Fitting a nanobody to the helical face of a RelE/ParE toxin

A protein surface that mixes greasy and polar groups poses a chemical problem: a binder must cover the nonpolar parts without stranding the polar ones away from water. Here the surface belongs to a type II toxin-antitoxin system RelE/ParE family toxin from Candidatus Aeolococcaceae. The site is mostly helical, with aromatic and aliphatic side chains lying among glutamates, threonines and an asparagine. Every structure and every effect on binding described here comes from a model's prediction and scoring of the interface, not from measurement.

Target sequence: MRLLWSERALVDLGRAAEWSISQAEAVVNAMTWMAETGFSLGRHVAGAEDLYWPAPPLGVFYRVESETMHVLRVIDVRRRREPW

Starting nanobody sequence: EVQLVESGGGLVQPGGSLRLSCAASGFTVSTANIAWFRQAPGKEREGVSGIYRPLDSTYYADSVKGRFTISSDNAKNTVYLQMNSLRPEDTAVYYCARQRPLTVSEALRGLVFYWGKGTLVTVSS

Structure prediction before any mutation:
Amino acid sequence: MRLLWSERALVDLGRAAEWSISQAEAVVNAMTWMAETGFSLGRHVAGAEDLYWPAPPLGVFYRVESETMHVLRVIDVRRRREPW
Amino acid sequence: EVQLVESGGGLVQPGGSLRLSCAASGFTVSTANIAWFRQAPGKEREGVSGIYRPLDSTYYADSVKGRFTISSDNAKNTVYLQMNSLRPEDTAVYYCARQRPLTVSEALRGLVFYWGKGTLVTVSS
Repeated sequence: MRLLWSERALVDLGRAAEWSISQAEAVVNAMTWMAETGFSLGRHVAGAEDLYWPAPPLGVFYRVESETMHVLRVIDVRRRREPW
Repeated sequence: EVQLVESGGGLVQPGGSLRLSCAASGFTVSTANIAWFRQAPGKEREGVSGIYRPLDSTYYADSVKGRFTISSDNAKNTVYLQMNSLRPEDTAVYYCARQRPLTVSEALRGLVFYWGKGTLVTVSS
């Protein structure tokens, strides 16, 4: 399965790496494992096609369409809400 | 050097069993994310079963759940795939693979797994 990172997700990942390279790497390794194996670890967000994978203190929103896994956001759950 | 060598493939009748072995060198299986993949003629390679170490969890494709079991023997540095109740559609080359630990930049380059050479499983009457 192909893995694509949105521009927003790449920015999120870079922001996470500024305070913890190891946590950013943990997210990358989880998403690549899911994409290559096809074993999605996340759970559906209620009422949406989006999936959520908790990787504390980060969380990953993604979607699977056809043969592509799209990473949408990498949030810091300690801040909880979207900064906008 | 990371190497994975699969063995245990062969010809088996429908309903039969095989155990595949993946002998690993250059890394320790007990700390690595490892998966079995298969590729049937004319099809894309697909994940069959895997061990995801951060959760100490095992996973299976829906098509093999209840029939296949992944396990490891840490003393022999080997991962196994026990395949029971085999069907003709299980016919494929089976690969053992270890996930590379990736930096963020490496993930963008697509070098994600180290692959074995594969072992052929044929299920035919």

Residues are numbered sequentially along each chain, without an antibody numbering scheme. At the start, the nanobody's N33, Y52, Y59 and Q99 surround the target's W33. CDR3 runs along the target helix from A24 to E36, and CDR2 reaches the target's F39, L41 and W53. Each candidate carries one or two nanobody substitutions and is compared with the parent, the best design so far.

The first candidate combines T103R and L108M in CDR3 and scores above the parent. Like the threonine, R103 only grazes the target's E25 and V28. M108, however, settles against the target's L10, which the leucine hardly reached, and the nanobody's A107 gains a backbone hydrogen bond to the target's W5. Methionine's flexible, unbranched chain may suit this nonpolar patch, though the two effects cannot be separated. Both substitutions carry forward.

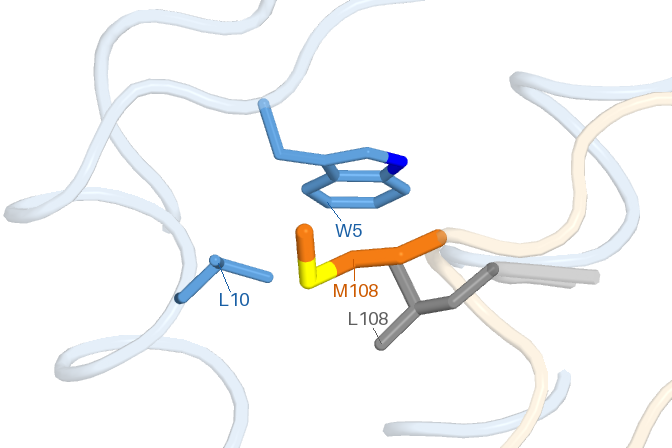
L108M near the target's W5 and L10, with the old side chain gray, the new one orange and target residues blue. The close-ups each come from a single predicted structure, whose polar contacts are dashed; the discussion ignores those that don't recur across predictions.

Y52L, in CDR2, scores below the parent. Leucine keeps the tyrosine's contacts with the target's A30 and W33 but loses L41, and the nanobody's F113 also leaves W33. The shorter side chain probably cannot span this patch as the ring does, so Y52 stays.

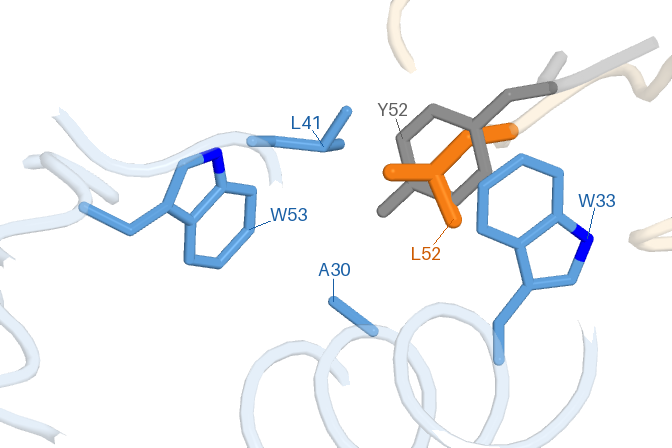
Y52L beside the target's A30, W33, L41 and W53.

G50Y, also in CDR2, scores far below the parent. The glycine lies just within reach of the target's W33 and F39, and with tyrosine there the model finds no convincing complex. A likely reason is that the space beside these target rings cannot hold another.

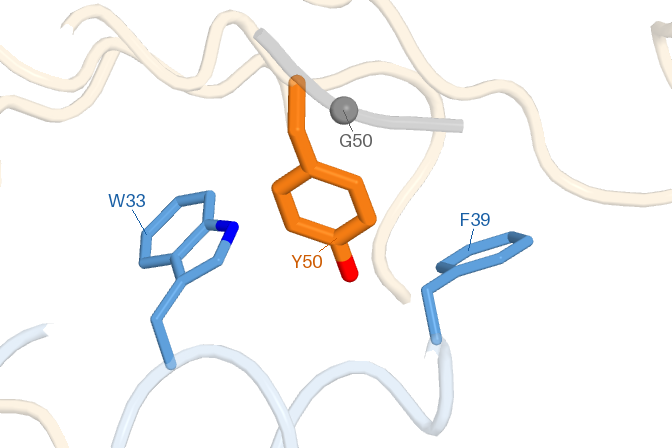
G50Y with the target's W33 and F39.

With Q99R in CDR3, the score falls far below the parent's. The glutamine hydrogen-bonds to the backbone of the target's N29 and lies against W33, whereas the arginine variant has no reliable placement. Arginine can also donate hydrogen bonds, but its extra length and charge may not fit where the neutral amide does.

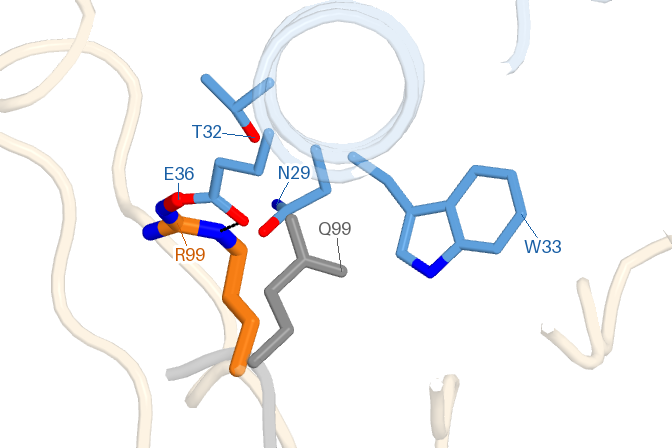
Q99R among the target's N29, T32, W33 and E36.

The CDR3 pair P101L and L102A scores about level with the parent. L101 rests on the target's N29, which proline only brushed. A102 keeps the backbone hydrogen bond to N29, which needs no particular side chain, but gives up leucine's contacts with the target's V28 and T32. A gain and a loss may cancel, and neither substitution is kept.

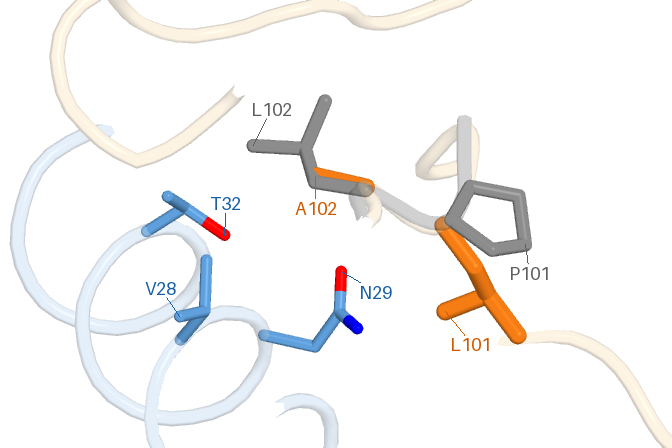
P101L and L102A along the target's V28, N29 and T32.

G50A in CDR2 with R103N in CDR3 scores below the parent. The new methyl group meets the target's W33 and F39, while N103 remains peripheral, near E25. Meanwhile the nanobody's Y52, L102 and V104 lose the target's A30, V28 and L13, respectively. Even a methyl at position 50 may nudge the partners apart, although losing arginine near a glutamate could also matter.

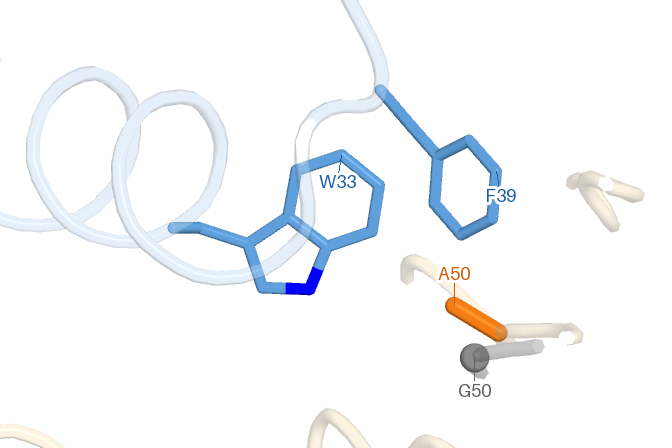
G50A next to the target's W33 and F39.

N33R, in CDR1, scores below the parent. Arginine lies against the target's W33, as asparagine did, but the nanobody's Y52 loses A30 and W33, and its framework residue R45 loses a salt bridge to the target's E36. Arginine often pairs well with tryptophan, yet here its bulk seems to displace useful neighbors.

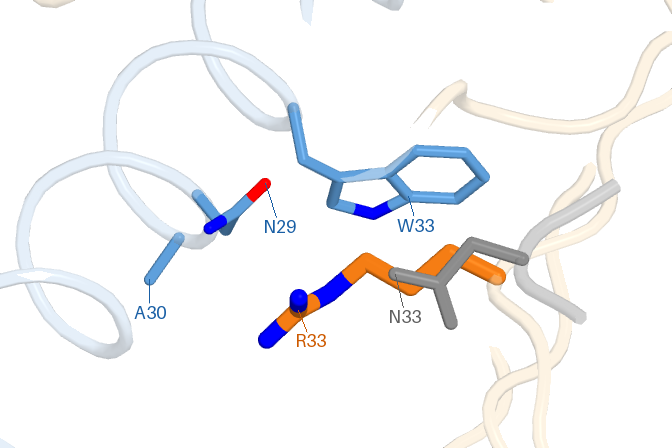
N33R near the target's N29, A30 and W33.

I34M in CDR1 with A107L in CDR3 scores much the same as the parent. M34 makes only a faint new contact with the target's W33. L107 keeps alanine's contacts with the target's W5 and V28 and adds L13, but the backbone hydrogen bond to W5 disappears, and the nanobody's M108 leaves the target's L10. The added bulk appears to trade one interaction for another, and the parent stands.

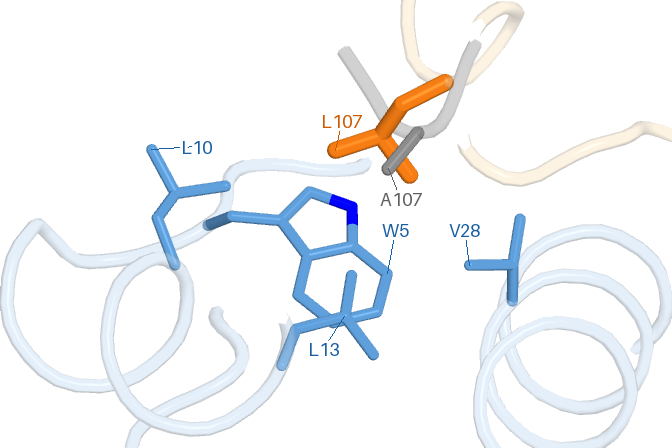
A107L among the target's W5, L10, L13 and V28.

Q99N and V104N, both in CDR3, together score far below the parent. No dependable complex emerges. Asparagine at 99 may be too short to reach the backbone of the target's N29. At 104 it puts a polar amide where valine nestled among the target's L13, A17, A24 and E25, a largely nonpolar patch. Either could be responsible.

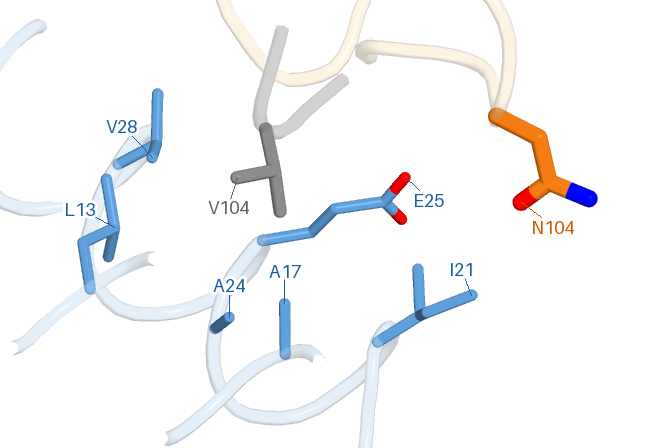
V104N, laid onto the parent's pose, with the target's L13, A17, I21, A24, E25 and V28.

Y59N in CDR2 with P101L in CDR3 scores above the parent. N59 keeps tyrosine's contact with the target's F39 but loses L41. L101 again lies more fully against the target's N29 than proline did, this time with L102 intact, and the nanobody's V112 picks up the target's T32. Better coverage of the helix is a plausible explanation, but neither substitution is tested alone. Both enter the parent.

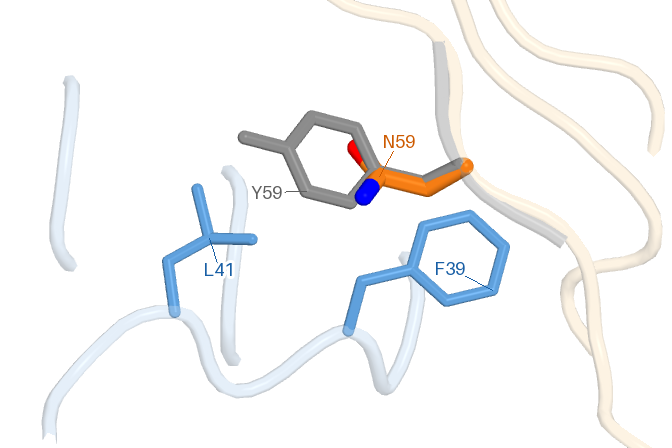
Y59N beside the target's F39 and L41.

A35Y in CDR1 with V112A in CDR3 scores far below the parent. Alanine at 35 sat against the target's W33, whereas tyrosine meets T37 instead, and the nanobody's framework F37 loses the target's E36. A112 retains only a trace of valine's contact with the target's T32. The large ring may be crowding the interface, but this pair alone cannot assign the blame.

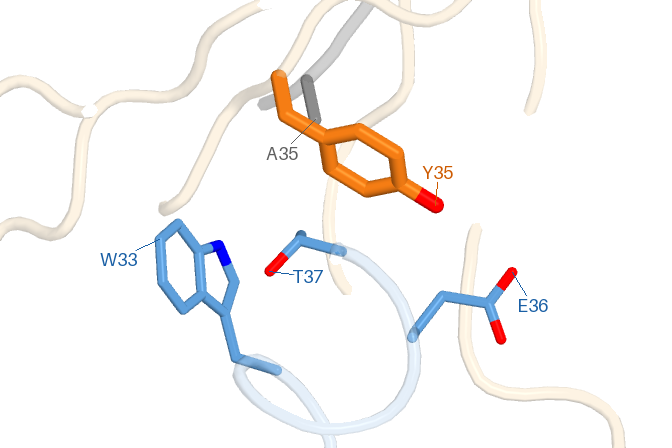
A35Y with the target's W33, E36 and T37.

For Y52F in CDR2 with L102N in CDR3, the score is far below the parent's. F52 keeps tyrosine's contacts with the target's A30, W33 and L41 and adds W53. N102, in contrast, loses both leucine's contact with the target's V28 and the backbone hydrogen bond to N29. That points toward position 102, although a role for the missing tyrosine hydroxyl cannot be excluded.

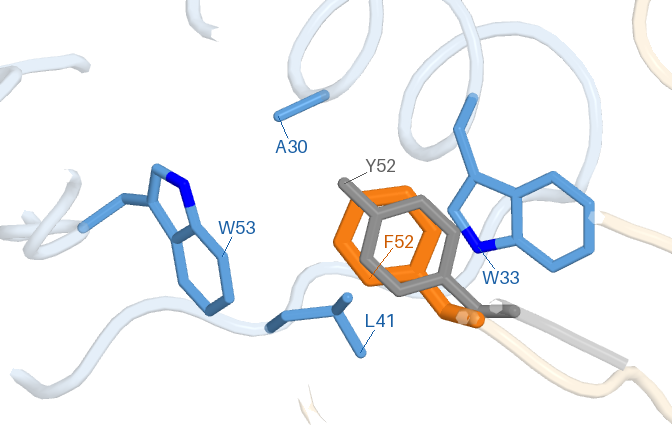
Y52F among the target's A30, W33, L41 and W53.

I34F in CDR1 with L102V in CDR3 scores below the parent. F34 only skims the target's W33, as isoleucine did. V102 holds the backbone hydrogen bond to the target's N29 but loses V28, suggesting that valine is too short. The nanobody's A35 also leaves W33, and its M108 moves from the target's L10 to W5, so the cost may be shared.

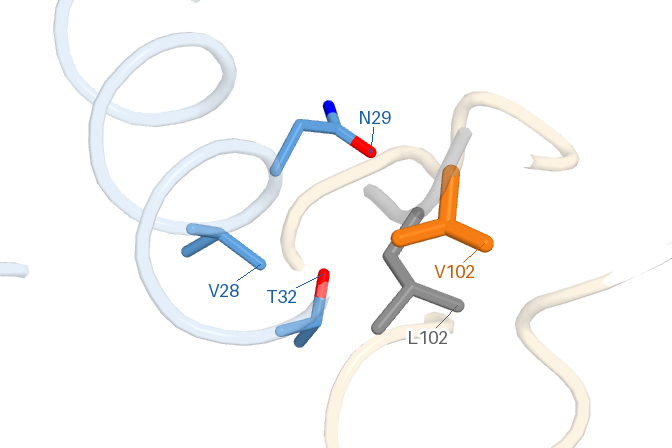
L102V near the target's V28, N29 and T32.

V112A alone, in CDR3, scores above the parent and is carried forward. Valine pressed against the target's T32, while alanine only lightly meets T32 and E36, and the nanobody's Y52 loses the target's A30. These contacts do not explain the gain. The result does clarify the earlier pairing with A35Y: since V112A helps the same parent, the tyrosine is the likely cause of that drop.

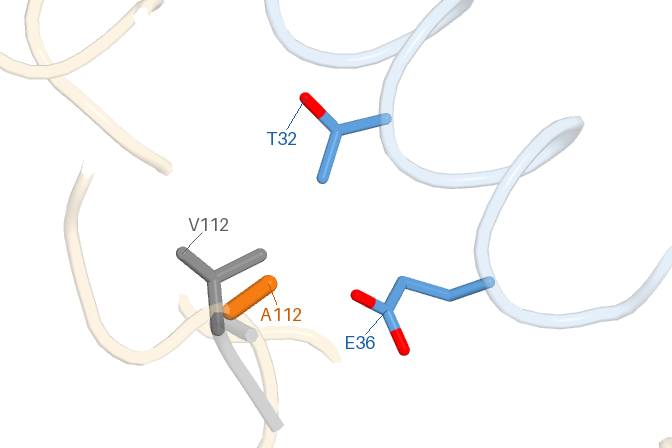
V112A beside the target's T32 and E36.

A35K in CDR1 with L101G in CDR3 scores far below the parent. The model cannot place this variant with confidence. Lysine brings length and charge where alanine fitted against the target's W33, while glycine removes leucine's contact with N29 and may loosen the loop. Crowding at 35 would agree with the tyrosine result, though the pair leaves this unproven.

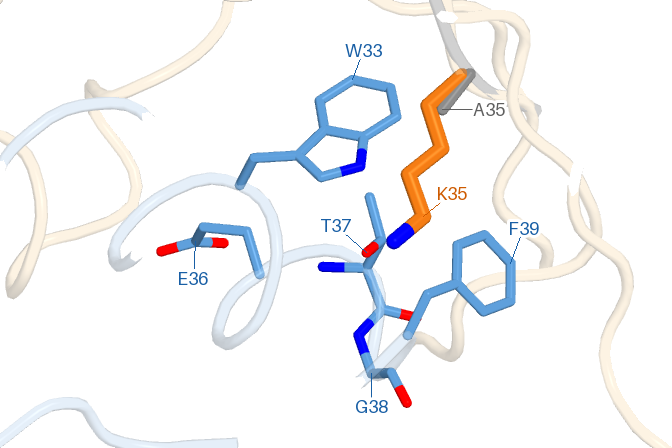
A35K, laid onto the parent's pose, with the target's W33, E36, T37, G38 and F39.

L101T and L102H, both in CDR3, score below the parent. T101 makes much less contact with the target's N29 than leucine did. H102 keeps the backbone hydrogen bond to N29 and adds a side-chain one, but loses the target's V28. The new polar bond, which must compete with water, apparently does not repay the lost packing.

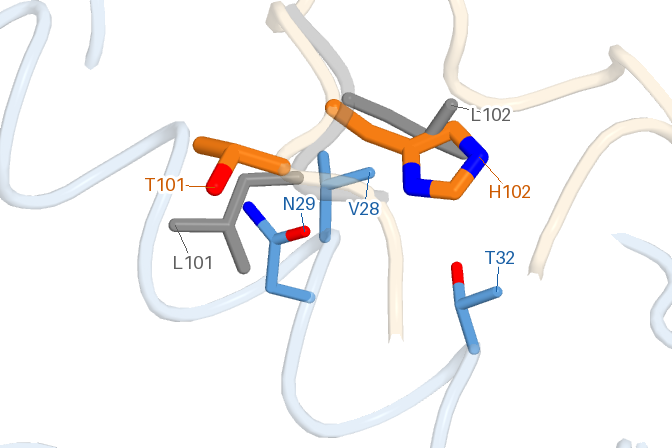
L101T and L102H along the target's V28, N29 and T32.

The best design is therefore the parent established by V112A, carrying Y59N, P101L, T103R, L108M and V112A. It scores far above the starting nanobody, and its interface is predicted with confidence.

Final nanobody sequence: EVQLVESGGGLVQPGGSLRLSCAASGFTVSTANIAWFRQAPGKEREGVSGIYRPLDSTNYADSVKGRFTISSDNAKNTVYLQMNSLRPEDTAVYYCARQRLLRVSEAMRGLAFYWGKGTLVTVSS

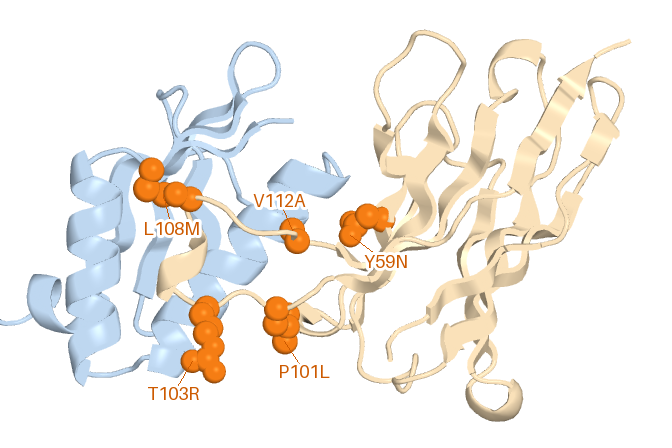
The final complex, with the target pale blue, the nanobody pale orange and side chains that differ from the start as orange spheres.

The predictions favor a close, uncrowded fit around the target's W33. On the nanobody, that means small residues at G50 and A35, a compact N33, and an aromatic Y52 spanning the target's W33, L41 and W53. Q99 supplies a neutral amide that reaches the backbone of the target's N29. Along the helices, the favored side chains are nonpolar: L101 against the target's N29, L102 against V28, V104 against L13 and A24, and M108 against L10, with backbone hydrogen bonds from L102 to N29 and from A107 to W5. Alanine is preferred to valine at 112, and 59 need not be aromatic.

The changes to avoid are bulky or long charged side chains around the target's W33 and, on the weaker evidence of paired substitutions, polar replacements at nanobody positions 101, 102 and 104. An added contact or hydrogen bond does not by itself improve predicted binding, so each substitution is best judged together with what its neighbors lose.